Shaping a two-helix minibinder against the regulatory protein GemA

We start with a 76-residue minibinder whose two helices lie against a mostly helical surface of the regulatory protein GemA. The structures and effects described here are computer predictions, and real binding may differ.

Here is the target: MSRLLNKKANLIRLIHIAKQQVGMSEGEYRTLLATVSRGKTSSKDLTAEQLETVLRHMKAQGFEVSQSPSRAEEWQGFATQYDKLRDLWKKLYAEGKVRHNTDHALHSFCAKHGGETWRENGNIQSRLIERLKNWLSRD

And here is the starting design: SEAEEERDERRLRAMLRELFDLIDQYMEVFRKAKAESDDEKFRELERKLDELDDQIEKLSREISEFREMIEEKRAQ

Predicted complex (target, then binder):
């Protein structure tokens, strides 16, 4: 009679498949492991429950990509939304609320508050636009 | 072309969605197999896990090949 299946070995295998296919860098992966396990950077050192959590995070990252608007809608919205972000950033700079009126500064802000995929996600850009509008209007 | 890039990215998103759906199915069947005490039902669940493994591996290879094709287009 066979012994029950090796849960950790299967989870680690699935995680490596997911990591590859969502395009997660090795650094992003190590950071995710450390975040879930409070410091461990090798999947072998995580518990099965922690490995399931890692896989859920990878699914959420991949799921947001699969739930994104079509490229055409995202392109049109991105062009419009990105121009709106630049306009709002320029206004914040003019009011002294941000230190630098550069694309680098804007992109850093957007990545910090919207995540690394902000540029390809129209829903994230909408939230960033509302965030900047609210910031601008607080005076 | 932008239309071709849009179609390629939509296909990639669909493949990734399918991959995670298969992974979810695998984890659900795995949970059922660990809780199953009947030998015949356990063996049936074990066969299902093997089928899901094959599907996941096949789809993963297809995704990797598709990504390589996209990268080759961008390099031209």
């Amino acid at each position: 009679m066979s012994r029950l299946l090796n849960k950790k070995a299967n989870l680690i295998r699935l995680i490596h498949i997911a990591k590859q296919q969502v395009g997660m860098s090795e650094g992003e992966y190590r950071t995710l492991l450390a975040t879930v396990s409070r410091g461990k950077t090798s999947s072998k050192d995580l518990t099965a429950e922690q490995l399931e959590t890692v896989l859920r995070h990878m699914k959420a990252q991949g799921f947001e990509v699969s739930q994104s608007p079509s490229r055409a809608e995202e392109w049109q919205g991105f062009a419009t939304q990105y121009d709106k972000l630049r306009d709002l950033w320029k206004k914040l700079y003019a009011e002294g609320k941000v230190r630098h009126n550069t694309d680098h500064a804007l992109h850093s802000f957007c990545a910090k508050h919207g995540g690394e995929t902000w540029r390809e996600n129209g829903n994230i850009q909408s939230r960033l636009i509302e965030r900047l509008k609210n910031w601008l209007s607080r005076d | 072309s932008e239309a071709e890039e849009e179609r390629d990215e939509r296909r990639l998103r669909a493949m990734l969605r399918e991959l995670f759906d298969l992974i979810d199915q695998y984890m659900e069947v795995f949970r059922k197999a660990k809780a199953e005490s009947d030998d015949e039902k356990f063996r049936e669940l074990e066969r299902k896990l093997d089928e899901l493994d094959d599907q996941i591996e096949k789809l993963s290879r297809e995704i990797s090949e598709f990504r390589e094709m996209i990268e080759e287009k961008r390099a031209q």

The binder's first helix supplies most of the nonpolar contact. Its Phe20 sits against target Ala18, Val22, Met58 and Lys59, while its Ile23, Tyr26, Met27 and Phe30 line a stretch that includes target Leu5, Leu11, Leu14 and Leu55. The second helix is more polar. Its Asp53 and Glu57 form salt bridges with target Arg13, and its Ser60, Ser64 and Arg67 hydrogen-bond to target Gln21.

Each round makes one or two swaps in the binder and compares the result with the best so far, our working design.

With Y26R/S64A, the binder likely ranks far below the starting design. Its Tyr26 lay against target Asn10 and Leu14, and its Ser64 hydrogen-bonded to target Gln20 and Gln21. The variant has no reliable placement. A charge beside a leucine or the missing hydroxyl at 64 could be responsible.

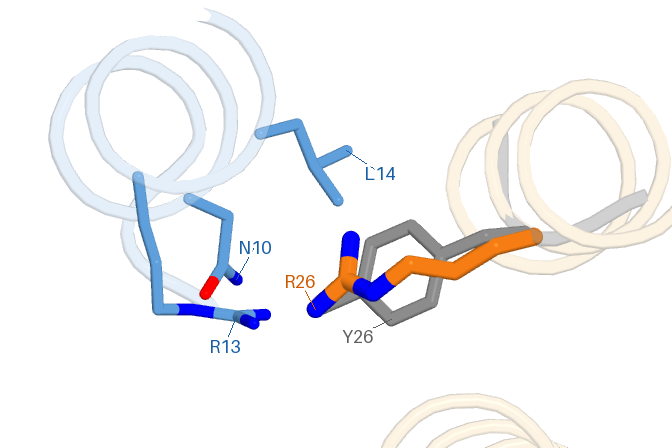
Y26R near target Asn10, Arg13 and Leu14, with the old side chain gray, the new one orange and target residues blue. These views use one predicted model apiece and draw its polar contacts as dashes; the text goes by what most predictions agree on, which may be fewer bonds.

In the next round, our model estimates that F30Y/S60K sharply diminishes binding. The binder's Phe30 touched target Leu5 and Lys7, and its Ser60 bonded to target Gln21. Again the complex cannot be placed with confidence. A long lysine may not fit where serine did, though the added hydroxyl at 30 could also matter.

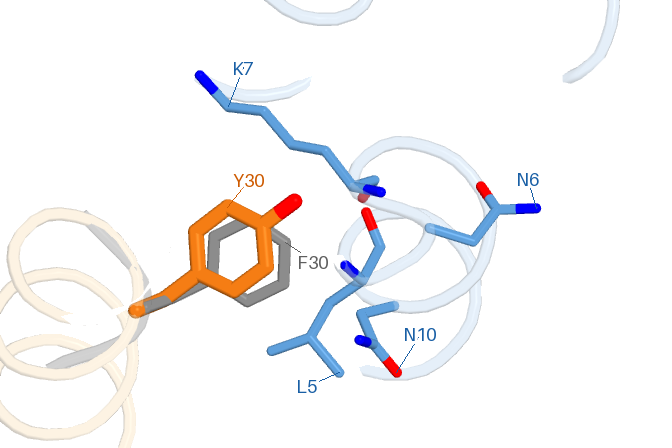
F30Y beside target Leu5, Asn6, Lys7 and Asn10.

The predicted outcome of K34E for engagement of the target is an improvement. On the first helix, Lys34 only grazed target Leu5, whereas Glu34 rests against target Lys7 and forms a salt bridge with it. Opposite charges plausibly explain the gain, and Glu34 joins the working design.

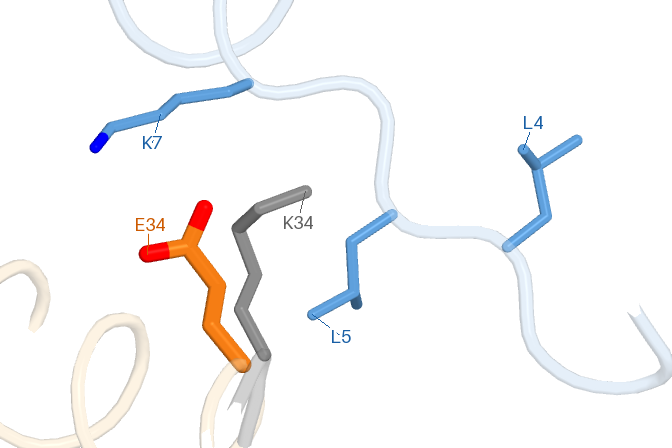
K34E with target Leu4, Leu5 and Lys7.

With L16R/F20L, the binder likely falls below the working design. Its Arg16 keeps leucine's contact with target Gln21, adds a hydrogen bond to that backbone and reaches target Val22. But the smaller Leu20 loses target Ala18 and Met58, and the binder shifts. The lost ring may outweigh the new bond, although the swaps are not separated.

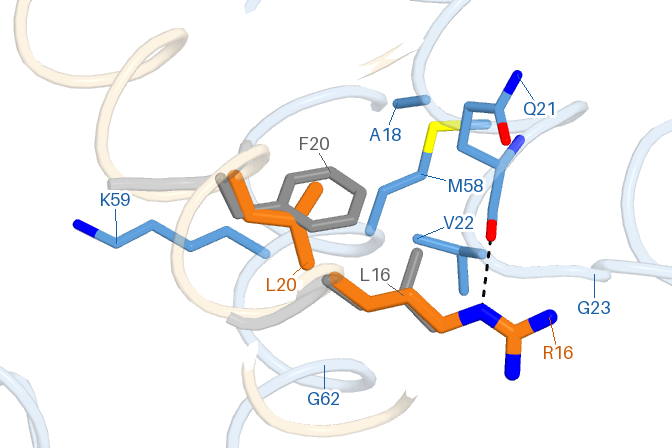
L16R/F20L among target Ala18, Gln21, Val22, Met58 and Lys59.

Our model estimates that D53Y/R67W leaves binding about unchanged. Binder position 53 trades its salt bridge for packing against target Asn10, Arg13 and Leu14, while Trp67 gives up the backbone bond to target Gln21 and scarcely reaches it. The pose moves, and a gain may be cancelling a loss. We keep neither swap.

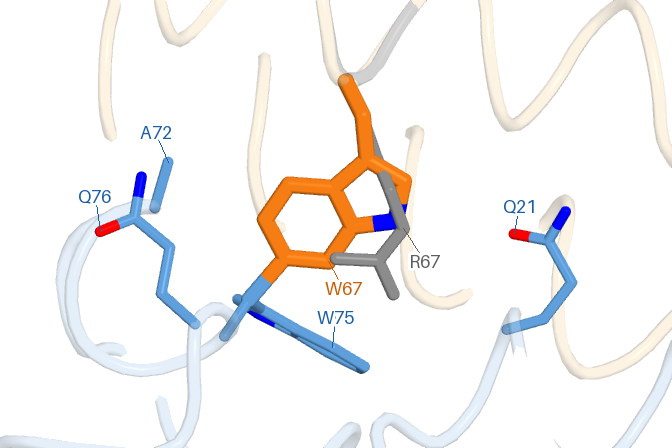
R67W near target Gln21, Ala72, Trp75 and Gln76.

For D39L/S64V, the expected outcome is a loss of engagement. Binder position 39 has no lasting contact before or after. Valine at 64 cannot make serine's hydrogen bonds to target Gln20 and Gln21, and the binder shifts, so the missing hydroxyl is the likelier cause.

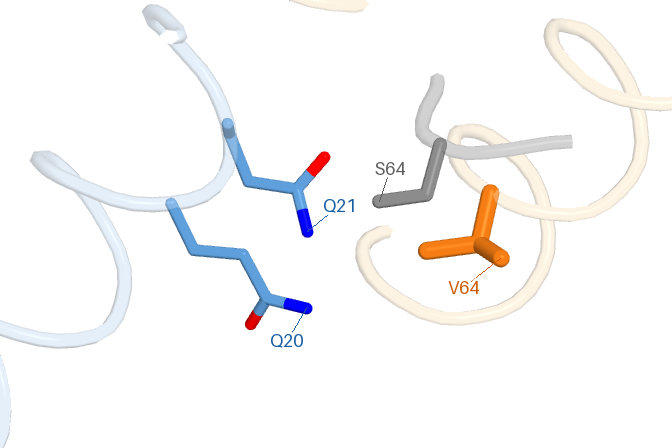
S64V beside target Gln20 and Gln21.

With E68A, the binder likely ranks alongside the working design. Neither side chain at this second-helix position holds a contact with the target, and we keep Glu68.

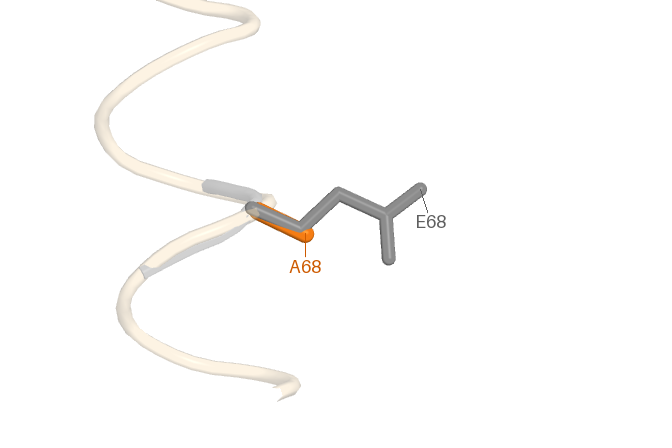
E68A, with no target residue close enough to draw.

Our model estimates that L16S/F20Q greatly weakens binding. The binder's Leu16 rested on target Gln21, and its Phe20 covered the patch around target Val22 and Met58. Both become polar, and no dependable pose emerges, which suggests that this end needs nonpolar bulk.

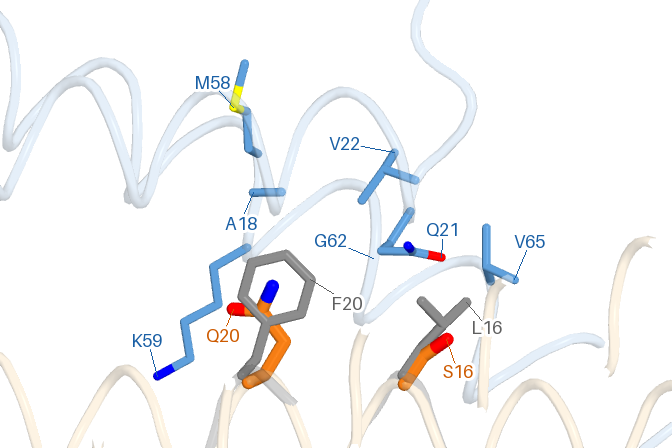
L16S/F20Q among target Ala18, Gln21, Val22, Met58 and Lys59.

The computed outcome of R13T is essentially no change in engagement. The binder's own Arg13 leaned on target Ser66, which threonine only brushes. The pose shifts, but this contact seems dispensable. The swap is set aside.

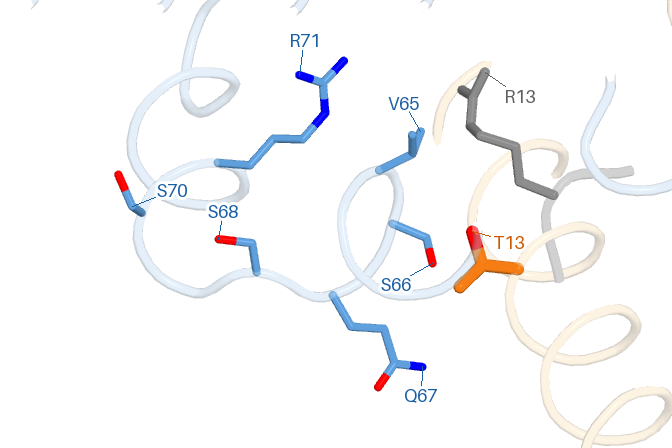
R13T near target Val65, Ser66, Gln67 and Ser68.

With R67Y, the binder likely ranks far below the working design. Its Tyr67 hydrogen-bonds to the backbone of target Gln21, just as arginine did, so the contacts do not explain the drop.

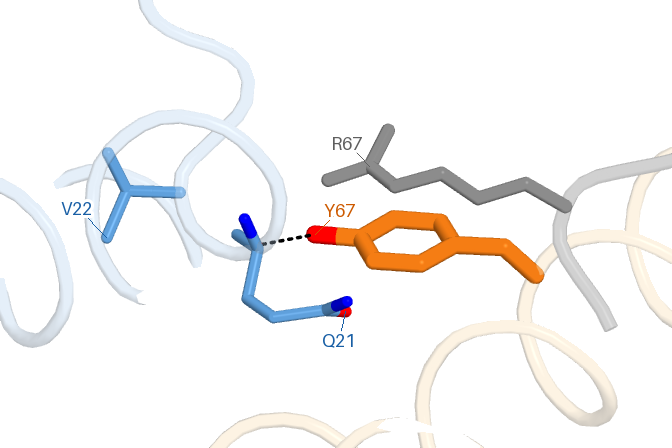
R67Y beside target Gln21 and Val22.

Our model estimates that F30S/S64T boosts binding. The binder's Phe30 lay against target Leu5, Lys7 and Asn10, while Ser30 just skims Lys7. Thr64 retains a hydroxyl and bonds to target Gln21, though not to Gln20 here. The binder resettles, its Met27 moving from target Leu11 and Leu14 to Glu52 and Leu55, and its Arg31 nearing the like charge of target Arg56. Removing the ring may permit a better fit, but we cannot credit either swap alone. Both carry forward.

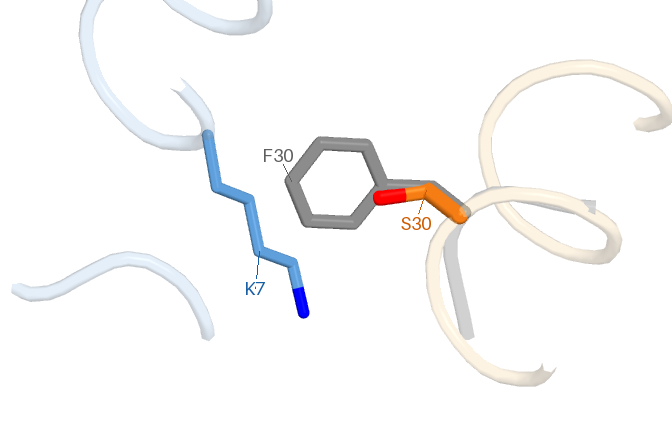
F30S next to target Lys7.

The predicted outcome of R67K is improved engagement. The binder's Lys67 keeps the bond to the backbone of target Gln21 and adds another to the same residue. Its shorter side chain may place a hydrogen-bond donor more favorably, and it enters the working design.

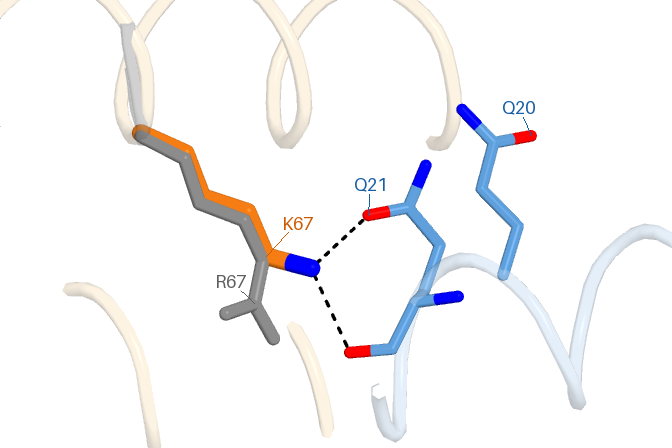
R67K with target Gln20 and Gln21.

With D39E, the binder likely stays level with the working design. In the current pose its Asp39 forms a salt bridge with target Arg3, and glutamate does the same. Either acid seems to serve, so Asp39 stays.

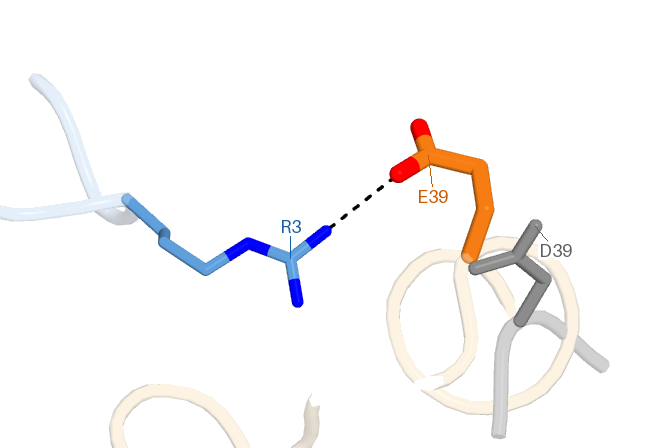
D39E beside target Arg3.

Our model estimates that L16T diminishes binding. The binder's Leu16 lay against target Gln21, but the shorter threonine makes no steady contact, and the pose shifts. This lone swap suggests that reaching the glutamine matters, so we keep leucine.

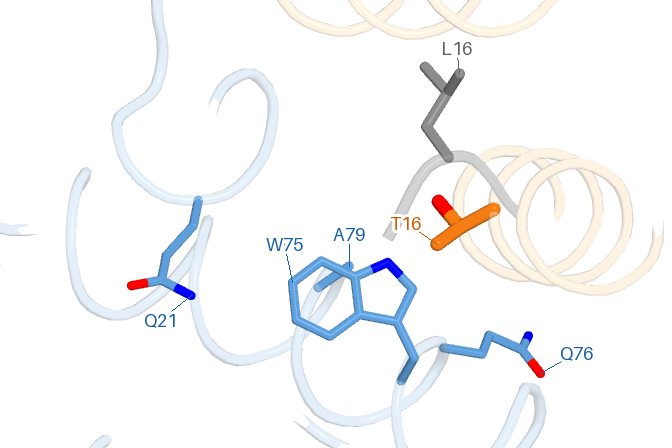
L16T near target Gln21, Trp75, Gln76 and Ala79.

For A3E, the expected outcome is no real change in engagement. This position near the binder's N-terminus has no stable target contact in either form, and alanine remains.

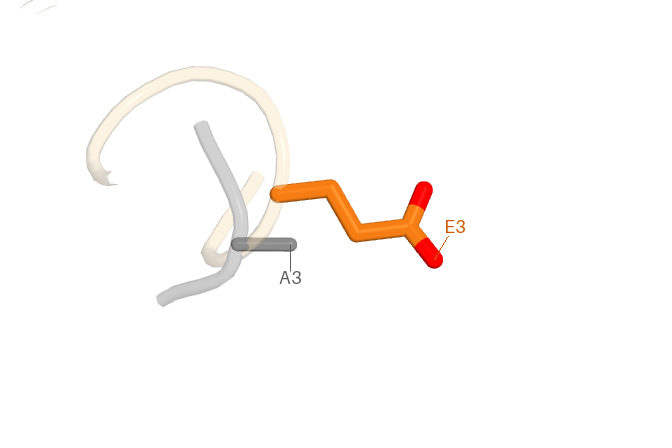
A3E, with no target residue within drawing range.

With D53M/F66L, the binder likely ranks above the working design. Its Met53 exchanges the salt bridge for packing on target Asn10, Arg13 and Leu14, and its Ile23 regains target Leu14. Binder position 66 has no steady contact either way. A flexible nonpolar chain plausibly suits the leucine and the arginine's hydrocarbon stem. Tyrosine reached the same residues without a net gain, but each came with a different second swap, so the credit is uncertain. We adopt both swaps.

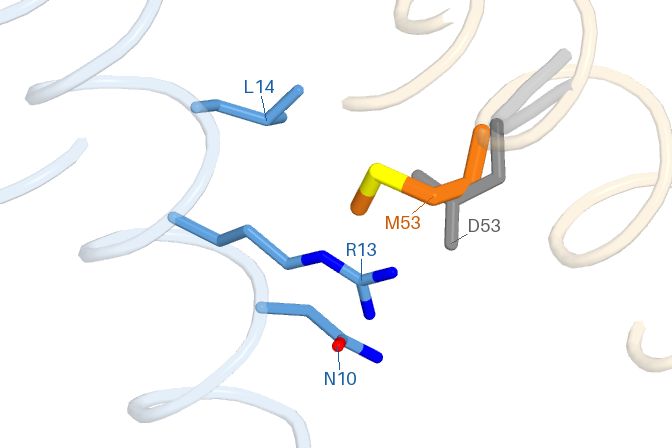
D53M against target Asn10, Arg13 and Leu14.

Our model estimates that E57T makes little difference to binding. The binder's salt bridge to target Arg13 becomes a hydrogen bond, so a neutral polar partner appears sufficient. Glu57 is retained.

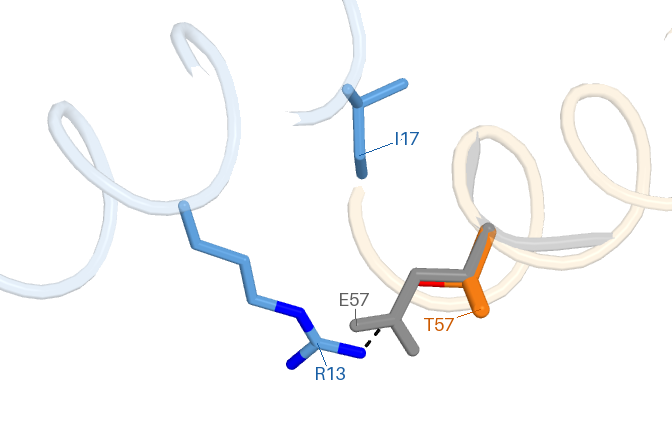
E57T near target Arg13 and Ile17.

The computed outcome of F42Y/I63R for engagement is roughly no change. On the second helix, Tyr42 keeps phenylalanine's contact with target Arg3 but loses Leu4, while Arg63 replaces packing on target Gln21 with hydrogen bonds. The binder's Ala33 and Glu34 also leave target Leu4, and its Asp39 loses the salt bridge. Gains and losses may balance, and neither swap is kept.

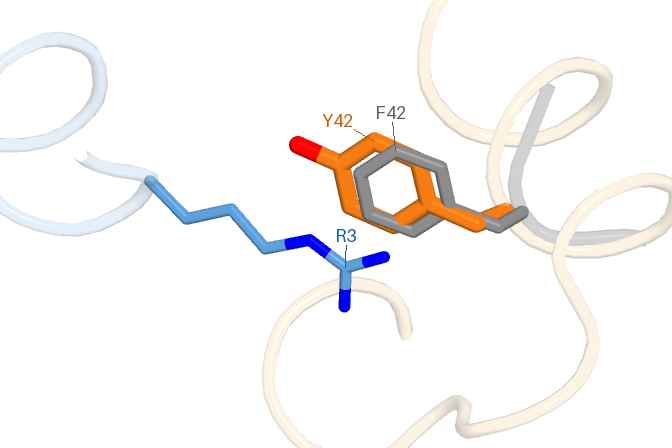
F42Y beside target Arg3.

The best design overall therefore carries F30S/K34E/D53M/S64T/F66L/R67K. It is predicted to bind far better than the start, with a confidently modelled interface.

Its sequence is: SEAEEERDERRLRAMLRELFDLIDQYMEVSRKAEAESDDEKFRELERKLDELMDQIEKLSREITELKEMIEEKRAQ

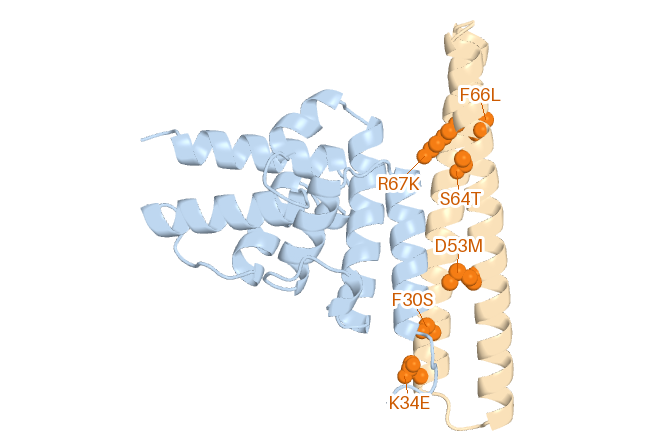
The whole final complex, with the target pale blue, the binder pale orange and side chains that differ from the start as orange spheres.

So what does GemA want from a binder? The predictions favor a nonpolar core, with binder Phe20 over target Ala18, Val22 and Met58, and binder Ile23, Tyr26, Met27, Met53 and Ile56 along target Leu14, Ile17 and Leu55. Around target Gln21, they favor leucine at binder position 16, small hydroxyl side chains at 60 and 64, and lysine at 67. They also favor an acid at binder position 34, near target Lys7. Binder acids at 24, 39 and 57 meet target Lys59, Arg3 and Arg13, though 57 tolerates threonine, and position 30 needs no ring, at least alongside Thr64.

On the binder, the predictions argue against threonine at 16 and tyrosine at 67. With less certainty, because these swaps came in pairs, they also argue against shrinking Phe20 or making it polar, putting a positive charge at 26 or 60, and removing the hydroxyl at 64.